Engineer: The target is a SnoaL-like domain-containing protein, with this sequence: MPTMPSRATTEVIHQFNKAFVDHDPDLLIGLVGTDCVMEAIQPAPEGERVEGGGACLAFWQALAEDHATQFEPEQIDIAGDRATIRWRYRFGAGETDYVRGVNLMRVADGVIVEALGYSKTPASEAVPLATTIGA

The starting design is an 81-residue minibinder: NRSEERAEVFFLAMELIFEMVLFETRIRNSRLTPRRIRYLLRRLEEIMQEFRELRRRGAELEDFQEALRELLELQREFDRQ

In silico complex, binder last:
């Protein structure tokens, strides 16, 4: 097996995702770098930017505590110090009551230092694609 | 319709969480007196508690729009400092 980095990126990302899956904000303590930056999935076009580990931690803890939504990781791809997290956030009991998105993560020295969020466009803002039906 | 409105609630709720966290940071990093900072943080906590209640009871989009208006009003009060 290849040698894993000190506090492996896989371990950091797994614990990060677990905080949201389990609604356990305490799992995030110690995972966020002092100079961490993140970009939220909204608003267009850039997404709101948060700079600083304290603010990033506070946002992620508030999100983890929110039982009105349920985080569902779909796939995690790790490449060195970077990870791609494909996810769903379920907002209702219906089979399609979710938003799909992706987080582009960077880990350095065993802590998260960058998280860039993107999501699928809501249906009300969708641009017609190859599925335009006589429209 | 219901699913679309629930999605709208999801995005607005995320916006509210984000804005409340950013505003808390702005208050704590301001040059206001500690007493004024504590007052504003208490007002913000009241809005955050209202938000959590709205989430717990599955409130409607209009309720979250009202919470956003309350937050924006407090932000304007802060900006006038």
């Amino acid at each position: 097996m290849p040698t894993m980095p000190s506090r492996a990126t896989t371990e950091v990302i797994h614990q990060f995702n677990k905080a949201f899956v389990d609604h356990d904000p305490d799992l995030l303590i110690g995972l966020v770098g002092t100079d961490c930056v993140m970009e939220a999935i909204q608003p267009a076009p850039e997404g709101e930017r948060v700079e600083g580990g304290g603010a990033c931690l506070a946002f992620w803890q508030a999100l983890a505590e929110d039982h009105a939504t349920q985080f569902e990781p779909e796939q995690i791809d790790i490449a060195g110090d970077r990870a791609t997290i494909r996810w769903r956030y379920r907002f209702g009991a219906g089979e399609t009551d979710y938003v799909r998105g992706v987080n582009l993560m960077r880990v350095a020295d065993g802590v998260i230092v960058e998280a860039l969020g993107y999501s699928k466009t809501p249906a009300s803002e969708a641009v017609p694609l190859a599925t335009t039906i006589g429209a | 319709n219901r699913s679309e409105e629930r999605a709208e609630v999801f995005f607005l709720a995320m916006e509210l969480i984000f804005e409340m966290v950013l505003f808390e940071t702005r208050i704590r990093n301001s040059r206001l007196t500690p007493r004024r900072i504590r007052y504003l943080l208490r007002r913000l906590e009241e809005i955050m508690q209202e938000f959590r209640e709205l989430r717990r009871r599955g409130a409607e989009l209009e309720d979250f729009q009202e919470a956003l208006r309350e937050l924006l009003e407090l932000q304007r009060e802060f900006d006038r400092q």

How does it sit on the target?

Analyst: Mainly through its first helix. The binder's Phe10 and Phe11 lie against a largely nonpolar target patch including Ile41, Tyr89, Phe91, Val99 and Pro122, while its Ile17, Phe18 and Val21 gather around target Phe59. Binder Arg6 forms a salt bridge with target Asp97, and Arg55, on the second helix, forms another with target Asp66. All structures and outcomes here are computed predictions, untested by experiment.

Engineer: The first mutant combines F10Y and F11R. Phe10 touches target Thr69, Tyr89, Phe91 and Val99, and Phe11 touches target Ile41, Gln42, Val99 and Pro122. What happens?

Analyst: Predicted binding is far weaker than at the start, and the binder cannot be placed reliably. Burying a hydroxyl and a charge in a greasy patch is probably costly, though their effects cannot be separated.

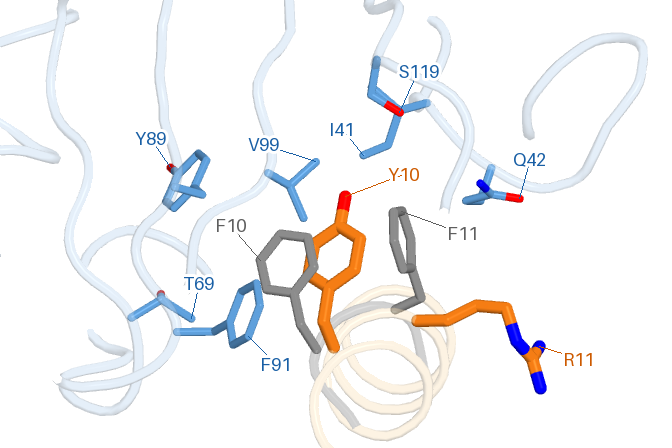
F10Y and F11R overlaid on the earlier pose, with old side chains gray, new ones orange and target residues, including Ile41, Tyr89 and Phe91, blue. Dashes in these pictures mark polar contacts in a single prediction; the discussion ignores those that don't recur across predictions.

Engineer: What about F11L alone, replacing the ring that meets target Ile41, Gln42, Val99 and Pro122?

Analyst: It ranks about the same and is not kept. Leucine retains only Gln42 and Pro122, but small gains elsewhere, such as binder Ala7 reaching target Pro122, may compensate.

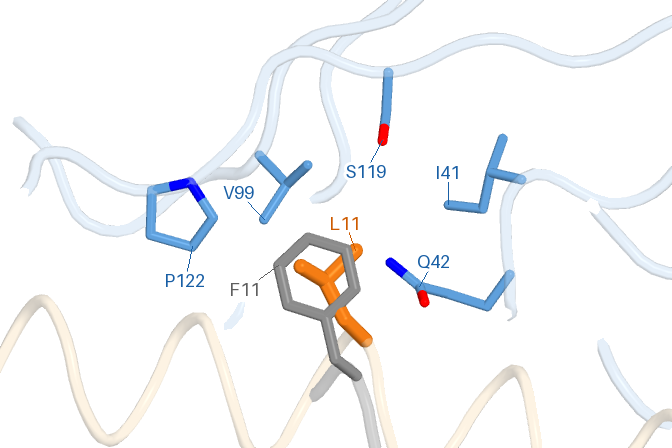
F11L beside target Ile41, Gln42, Val99 and Pro122.

Engineer: Farther along that helix, Leu22 rests against target Glu48. What does L22Y do?

Analyst: The predicted effect is neutral, so leucine stays. Tyrosine makes no lasting contact with the target, which suggests that this position contributes little.

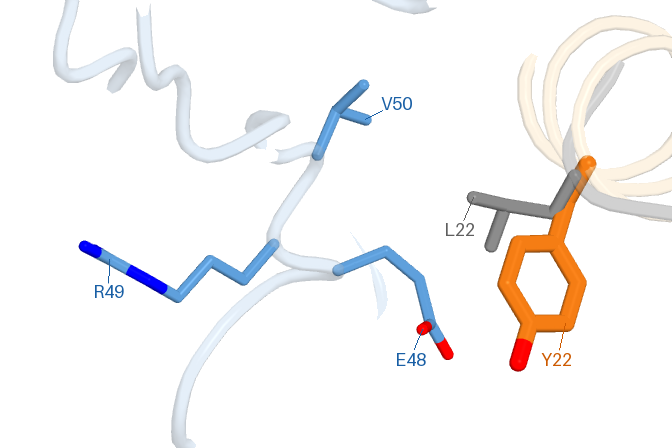
L22Y near target Glu48, Arg49 and Val50.

Engineer: Met14, midway along the first helix, touches target Leu63. How does M14R fare?

Analyst: It ranks better and becomes the current lead. Arginine keeps Leu63 and adds target Ile41, while binder Leu22 picks up target Val50. No salt bridge appears, so the benefit may come from the reach of its long side chain.

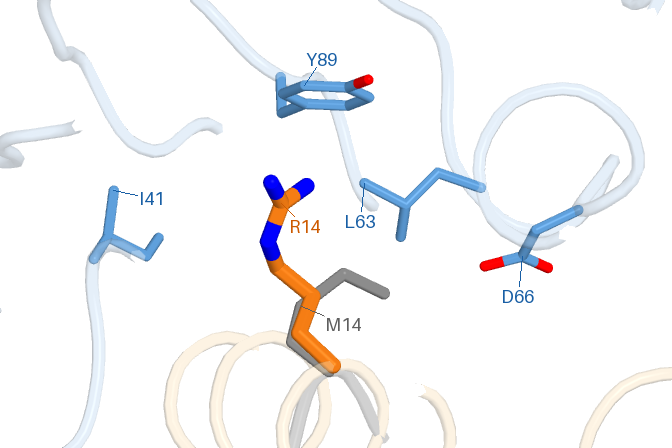
M14R among target Ile41, Leu63, Asp66 and Tyr89.

Engineer: With Arg14 now against target Ile41 and Leu63, what follows from R14K?

Analyst: The mutant comes out behind the current lead in the prediction. Lysine keeps Leu63, forms a salt bridge with target Asp66 and hydrogen bonds to target Thr69, but gives up Ile41. Positive charge alone apparently cannot replace arginine's shape and reach.

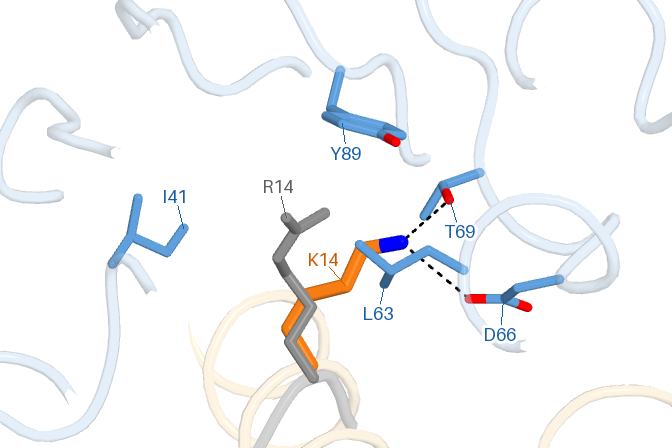
R14K with target Ile41, Leu63, Asp66 and Thr69.

Engineer: Binder Arg6 leans on target Phe91 and pairs with Asp97. What about R6I?

Analyst: That substitution is expected to reduce affinity sharply. Isoleucine still touches Phe91, but the salt bridge is gone. That loss may matter, as may placing a beta-branched residue in a helix.

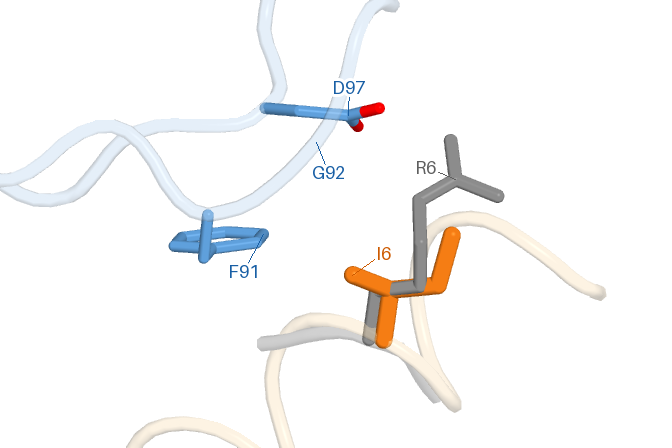
R6I beside target Phe91, Gly92 and Asp97.

Engineer: On the second helix, Arg55 pairs with target Asp66 and touches Ala68. How does R55N compare?

Analyst: It ranks far worse. Asparagine keeps Ala68 and hydrogen bonds to Asp66, while binder Val21 and Leu22 lose target Phe59 and Val50, respectively. A short, neutral side chain seems a poor replacement beside this acidic residue.

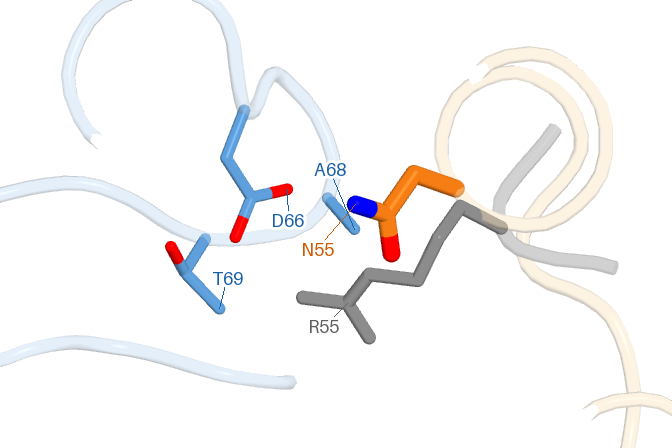
R55N near target Asp66, Ala68 and Thr69.

Engineer: In the current lead, Phe10 nestles among target Ile41, Thr69, Tyr89, Phe91 and Val99. What does F10I give?

Analyst: A strongly negative predicted effect. No dependable pose emerges, so there are no new contacts to read. Hydrophobicity alone seems insufficient, and this partly aromatic pocket probably suits a flat, nonpolar ring.

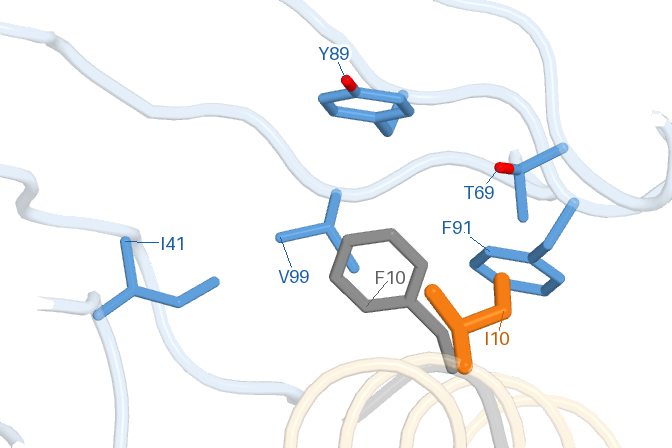
F10I overlaid on the earlier pose, with target Ile41, Thr69, Tyr89, Phe91 and Val99.

Engineer: Consider R6L with A7L. Both original residues touch target Phe91, and Arg6 also pairs with target Asp97.

Analyst: Predicted binding is stronger, and both substitutions join M14R in the current lead. Each leucine contacts Phe91, and Leu7 also reaches target Pro122. Binder Ile17 and Val21 gain target Ala62 and Ala55, respectively, while Arg55 leaves target Ala68. The Asp97 salt bridge is therefore dispensable in this combination. Extra nonpolar packing and leucine's good fit in helices may explain the contrast with R6I, but neither substitution can be credited alone.

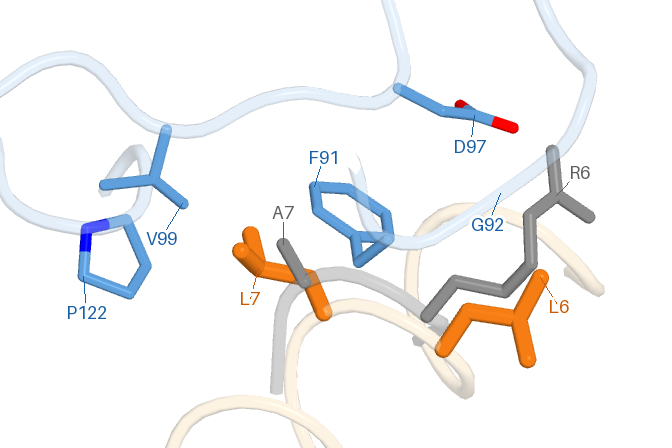
R6L and A7L with target Phe91, Asp97, Val99 and Pro122.

Engineer: Binder Arg55 now has just its salt bridge to target Asp66. What happens with R55W?

Analyst: It falls far behind in the prediction. Tryptophan spreads over target Ala62, Glu65 and Asp66, and binder Arg52 pairs with Glu65, but binder Phe18 loses target Ala40. The broader contact apparently cannot repay leaving Asp66 without its charged partner.

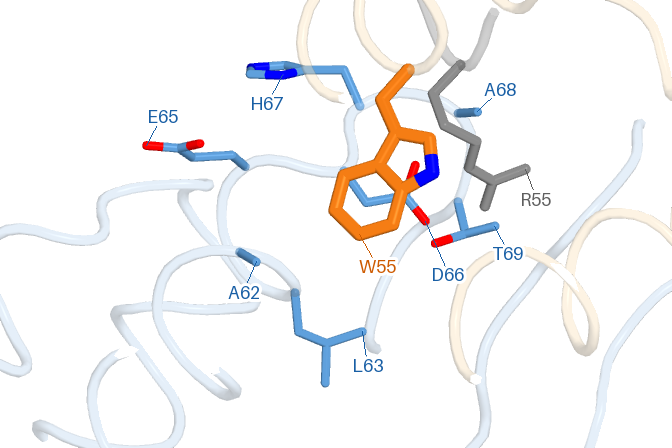
R55W beside target Ala62, Glu65, Asp66 and Ala68.

Engineer: And R55L, in place of the same arginine paired with target Asp66?

Analyst: Predicted binding is weaker. Leucine touches Asp66 without balancing its charge, which is a likely cost. Contacts also shift along the first helix, including Phe11 losing target Ile41.

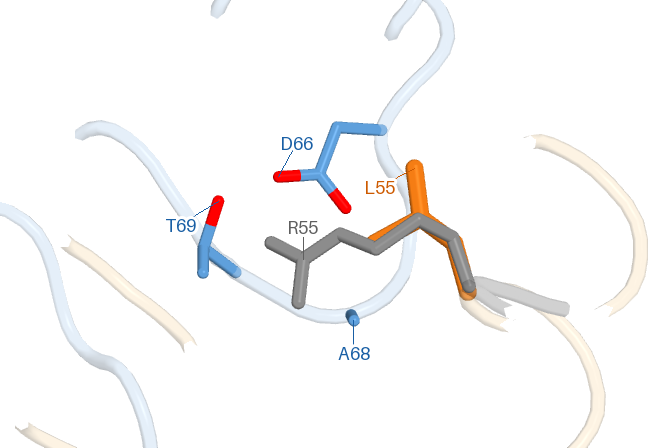
R55L with target Asp66, Ala68 and Thr69.

Engineer: Back on the first helix, Phe18 contacts target Ala40, Glu48, Val50 and Phe59. How does F18Q do?

Analyst: It comes out ahead in the prediction and is carried into the current lead. Glutamine retains only Glu48 and Phe59, so the contacts do not explain the gain. Possibly a polar amide sits more comfortably than a ring next to the acidic Glu48.

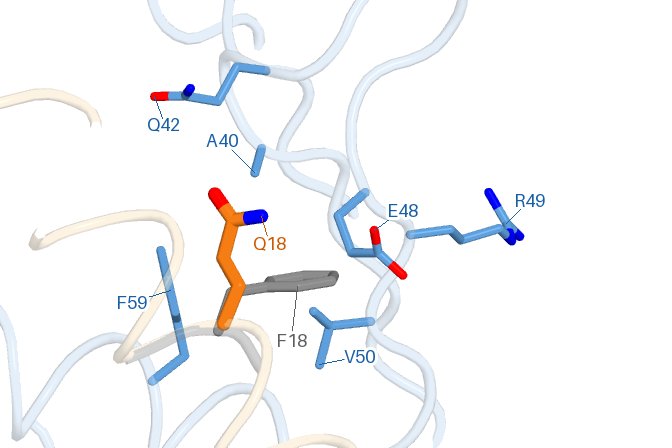
F18Q among target Ala40, Glu48, Val50 and Phe59.

Engineer: Leu72, on the third helix, has no persistent contact with the target. What does L72M change?

Analyst: The ranking is essentially unchanged, and leucine remains. Methionine does not engage the target either, as fits a conservative swap away from the interface.

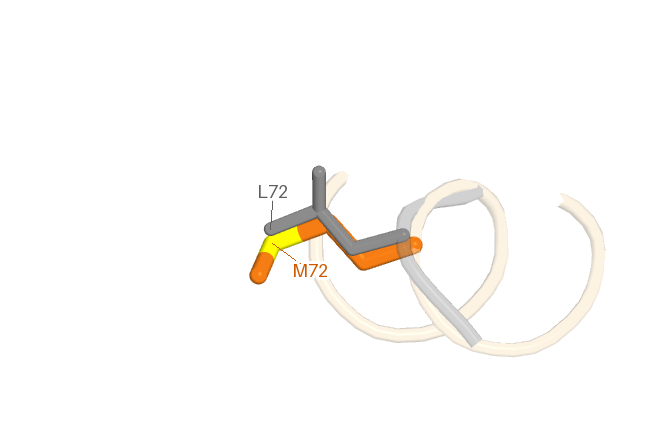
L72M, with no target residue near enough to show.

Engineer: Binder Leu22 now lies against target Glu48 and Val50. What about L22V?

Analyst: It comes out level with the current lead and is not adopted. The shorter valine keeps only Glu48, while binder Gln18 gains a hydrogen bond to the backbone of target Gln42. Position 22 again seems tolerant.

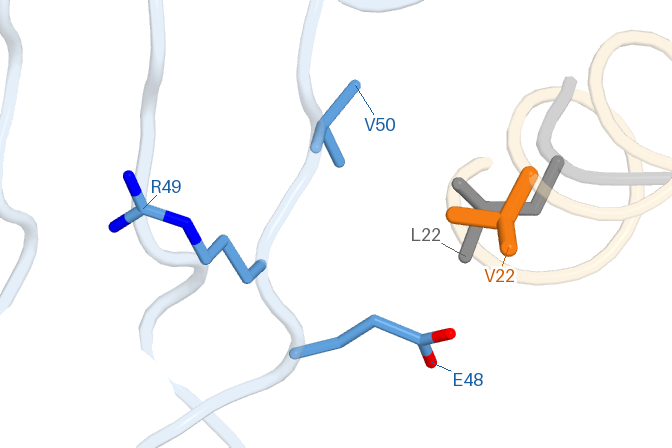
L22V beside target Glu48, Arg49 and Val50.

Engineer: Glu60 sits in a binder loop, without a regular partner on the target. How does E60P fare?

Analyst: No appreciable change in affinity is expected, so the current lead stands. Proline also stays clear of the target, and the loop seems to accept its rigidity. The same Gln18 hydrogen bond appears, again without evident benefit.

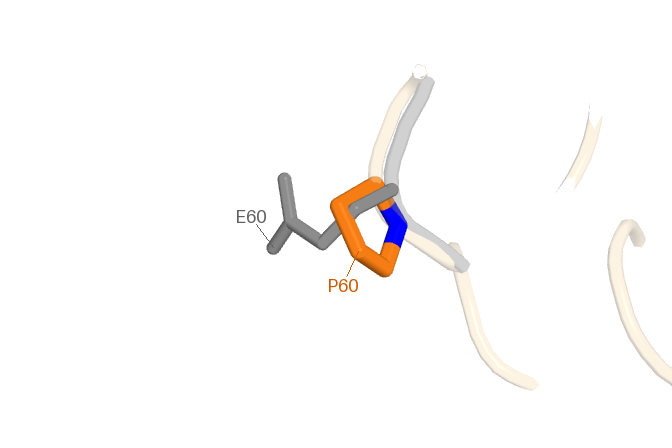
E60P, with no target residue within drawing range.

Engineer: In the current lead, Arg55 pairs with target Asp66 and again touches Ala68. What is the effect of R55I?

Analyst: Predicted binding is much weaker. Isoleucine merely rests against Asp66, and binder Arg14 loses target Ile41. As with leucine and tryptophan, a nonpolar group probably suits this acidic spot poorly.

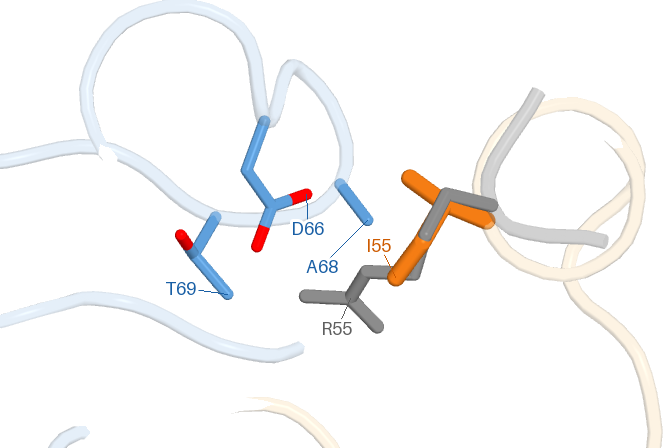
R55I near target Asp66, Ala68 and Thr69.

Engineer: Take L22E with R55K. Leu22 contacts target Glu48 and Val50, and Arg55 meets target Asp66 and Ala68.

Analyst: The pair ranks far worse. Lysine preserves the Asp66 salt bridge but loses Ala68, and Glu22 finds no stable contact. Repulsion between Glu22 and target Glu48 could be responsible, as could lysine's different geometry. Neither substitution appears alone, so the cause stays open.

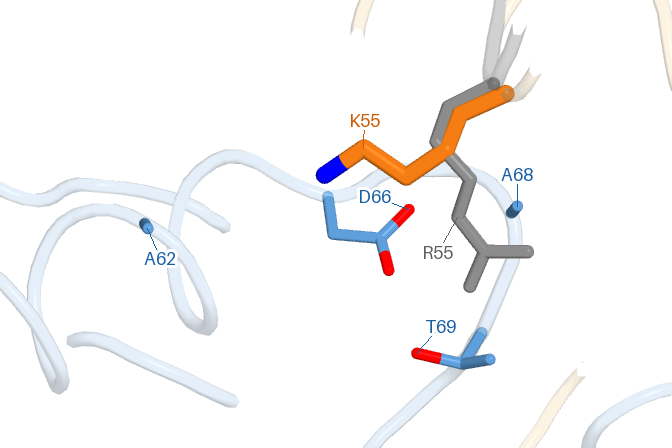
R55K with target Ala62, Asp66, Ala68 and Thr69.

Engineer: What does F11L do in the current lead, where Phe11 still meets target Ile41, Gln42, Val99 and Pro122?

Analyst: Once more the predicted effect is neutral, and phenylalanine stays. Leucine holds Gln42 and Pro122, binder Arg14 trades target Ile41 for Tyr89, and binder Gln18 hydrogen bonds to the Gln42 backbone. A smaller hydrophobic residue appears adequate here.

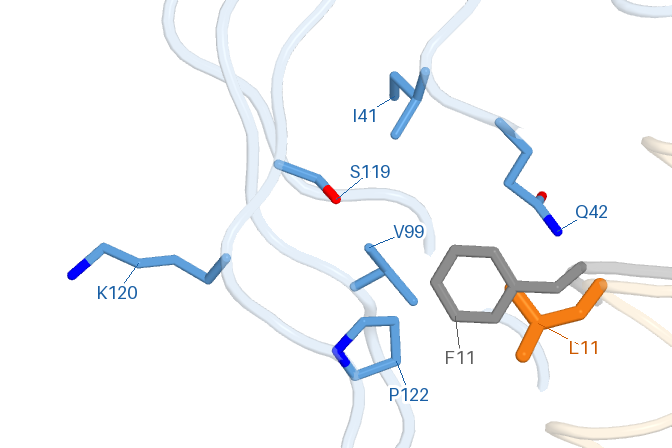
F11L among target Ile41, Gln42, Val99, Lys120 and Pro122.

Engineer: Which design is best overall?

Analyst: The one carrying R6L, A7L, M14R and F18Q. It ranks far better than the start, and its interface is predicted with confidence. Its sequence is: NRSEELLEVFFLARELIQEMVLFETRIRNSRLTPRRIRYLLRRLEEIMQEFRELRRRGAELEDFQEALRELLELQREFDRQ

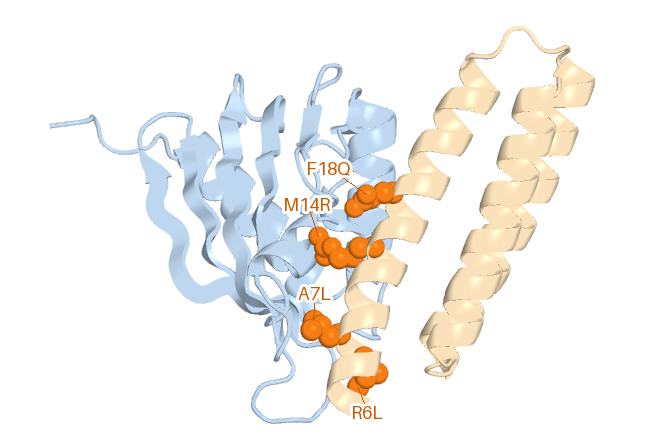
The whole final complex, with the target pale blue, the binder pale orange and side chains that differ from the start as orange spheres.

Engineer: So what does this target want from a binder?

Analyst: The predictions favor a helix that presents nonpolar side chains to target Tyr89, Phe91, Val99 and Pro122. On the binder, that means phenylalanine at position 10, phenylalanine or leucine at 11, and leucines together at 6 and 7. Farther along, they prefer arginine at 14, spanning target Ile41 and Leu63, and glutamine over phenylalanine at 18, beside target Glu48. Binder Ile17 and Val21 cover target Phe59, though no mutant probes them. On the second helix, they favor Arg55 paired with target Asp66.

They disfavor isoleucine at 6 or 10, lysine at 14, and every uncharged replacement tried at 55. The combinations F10Y with F11R and L22E with R55K also fare badly in the predictions. Tyrosine or valine at 22, proline at 60 and methionine at 72 make little predicted difference.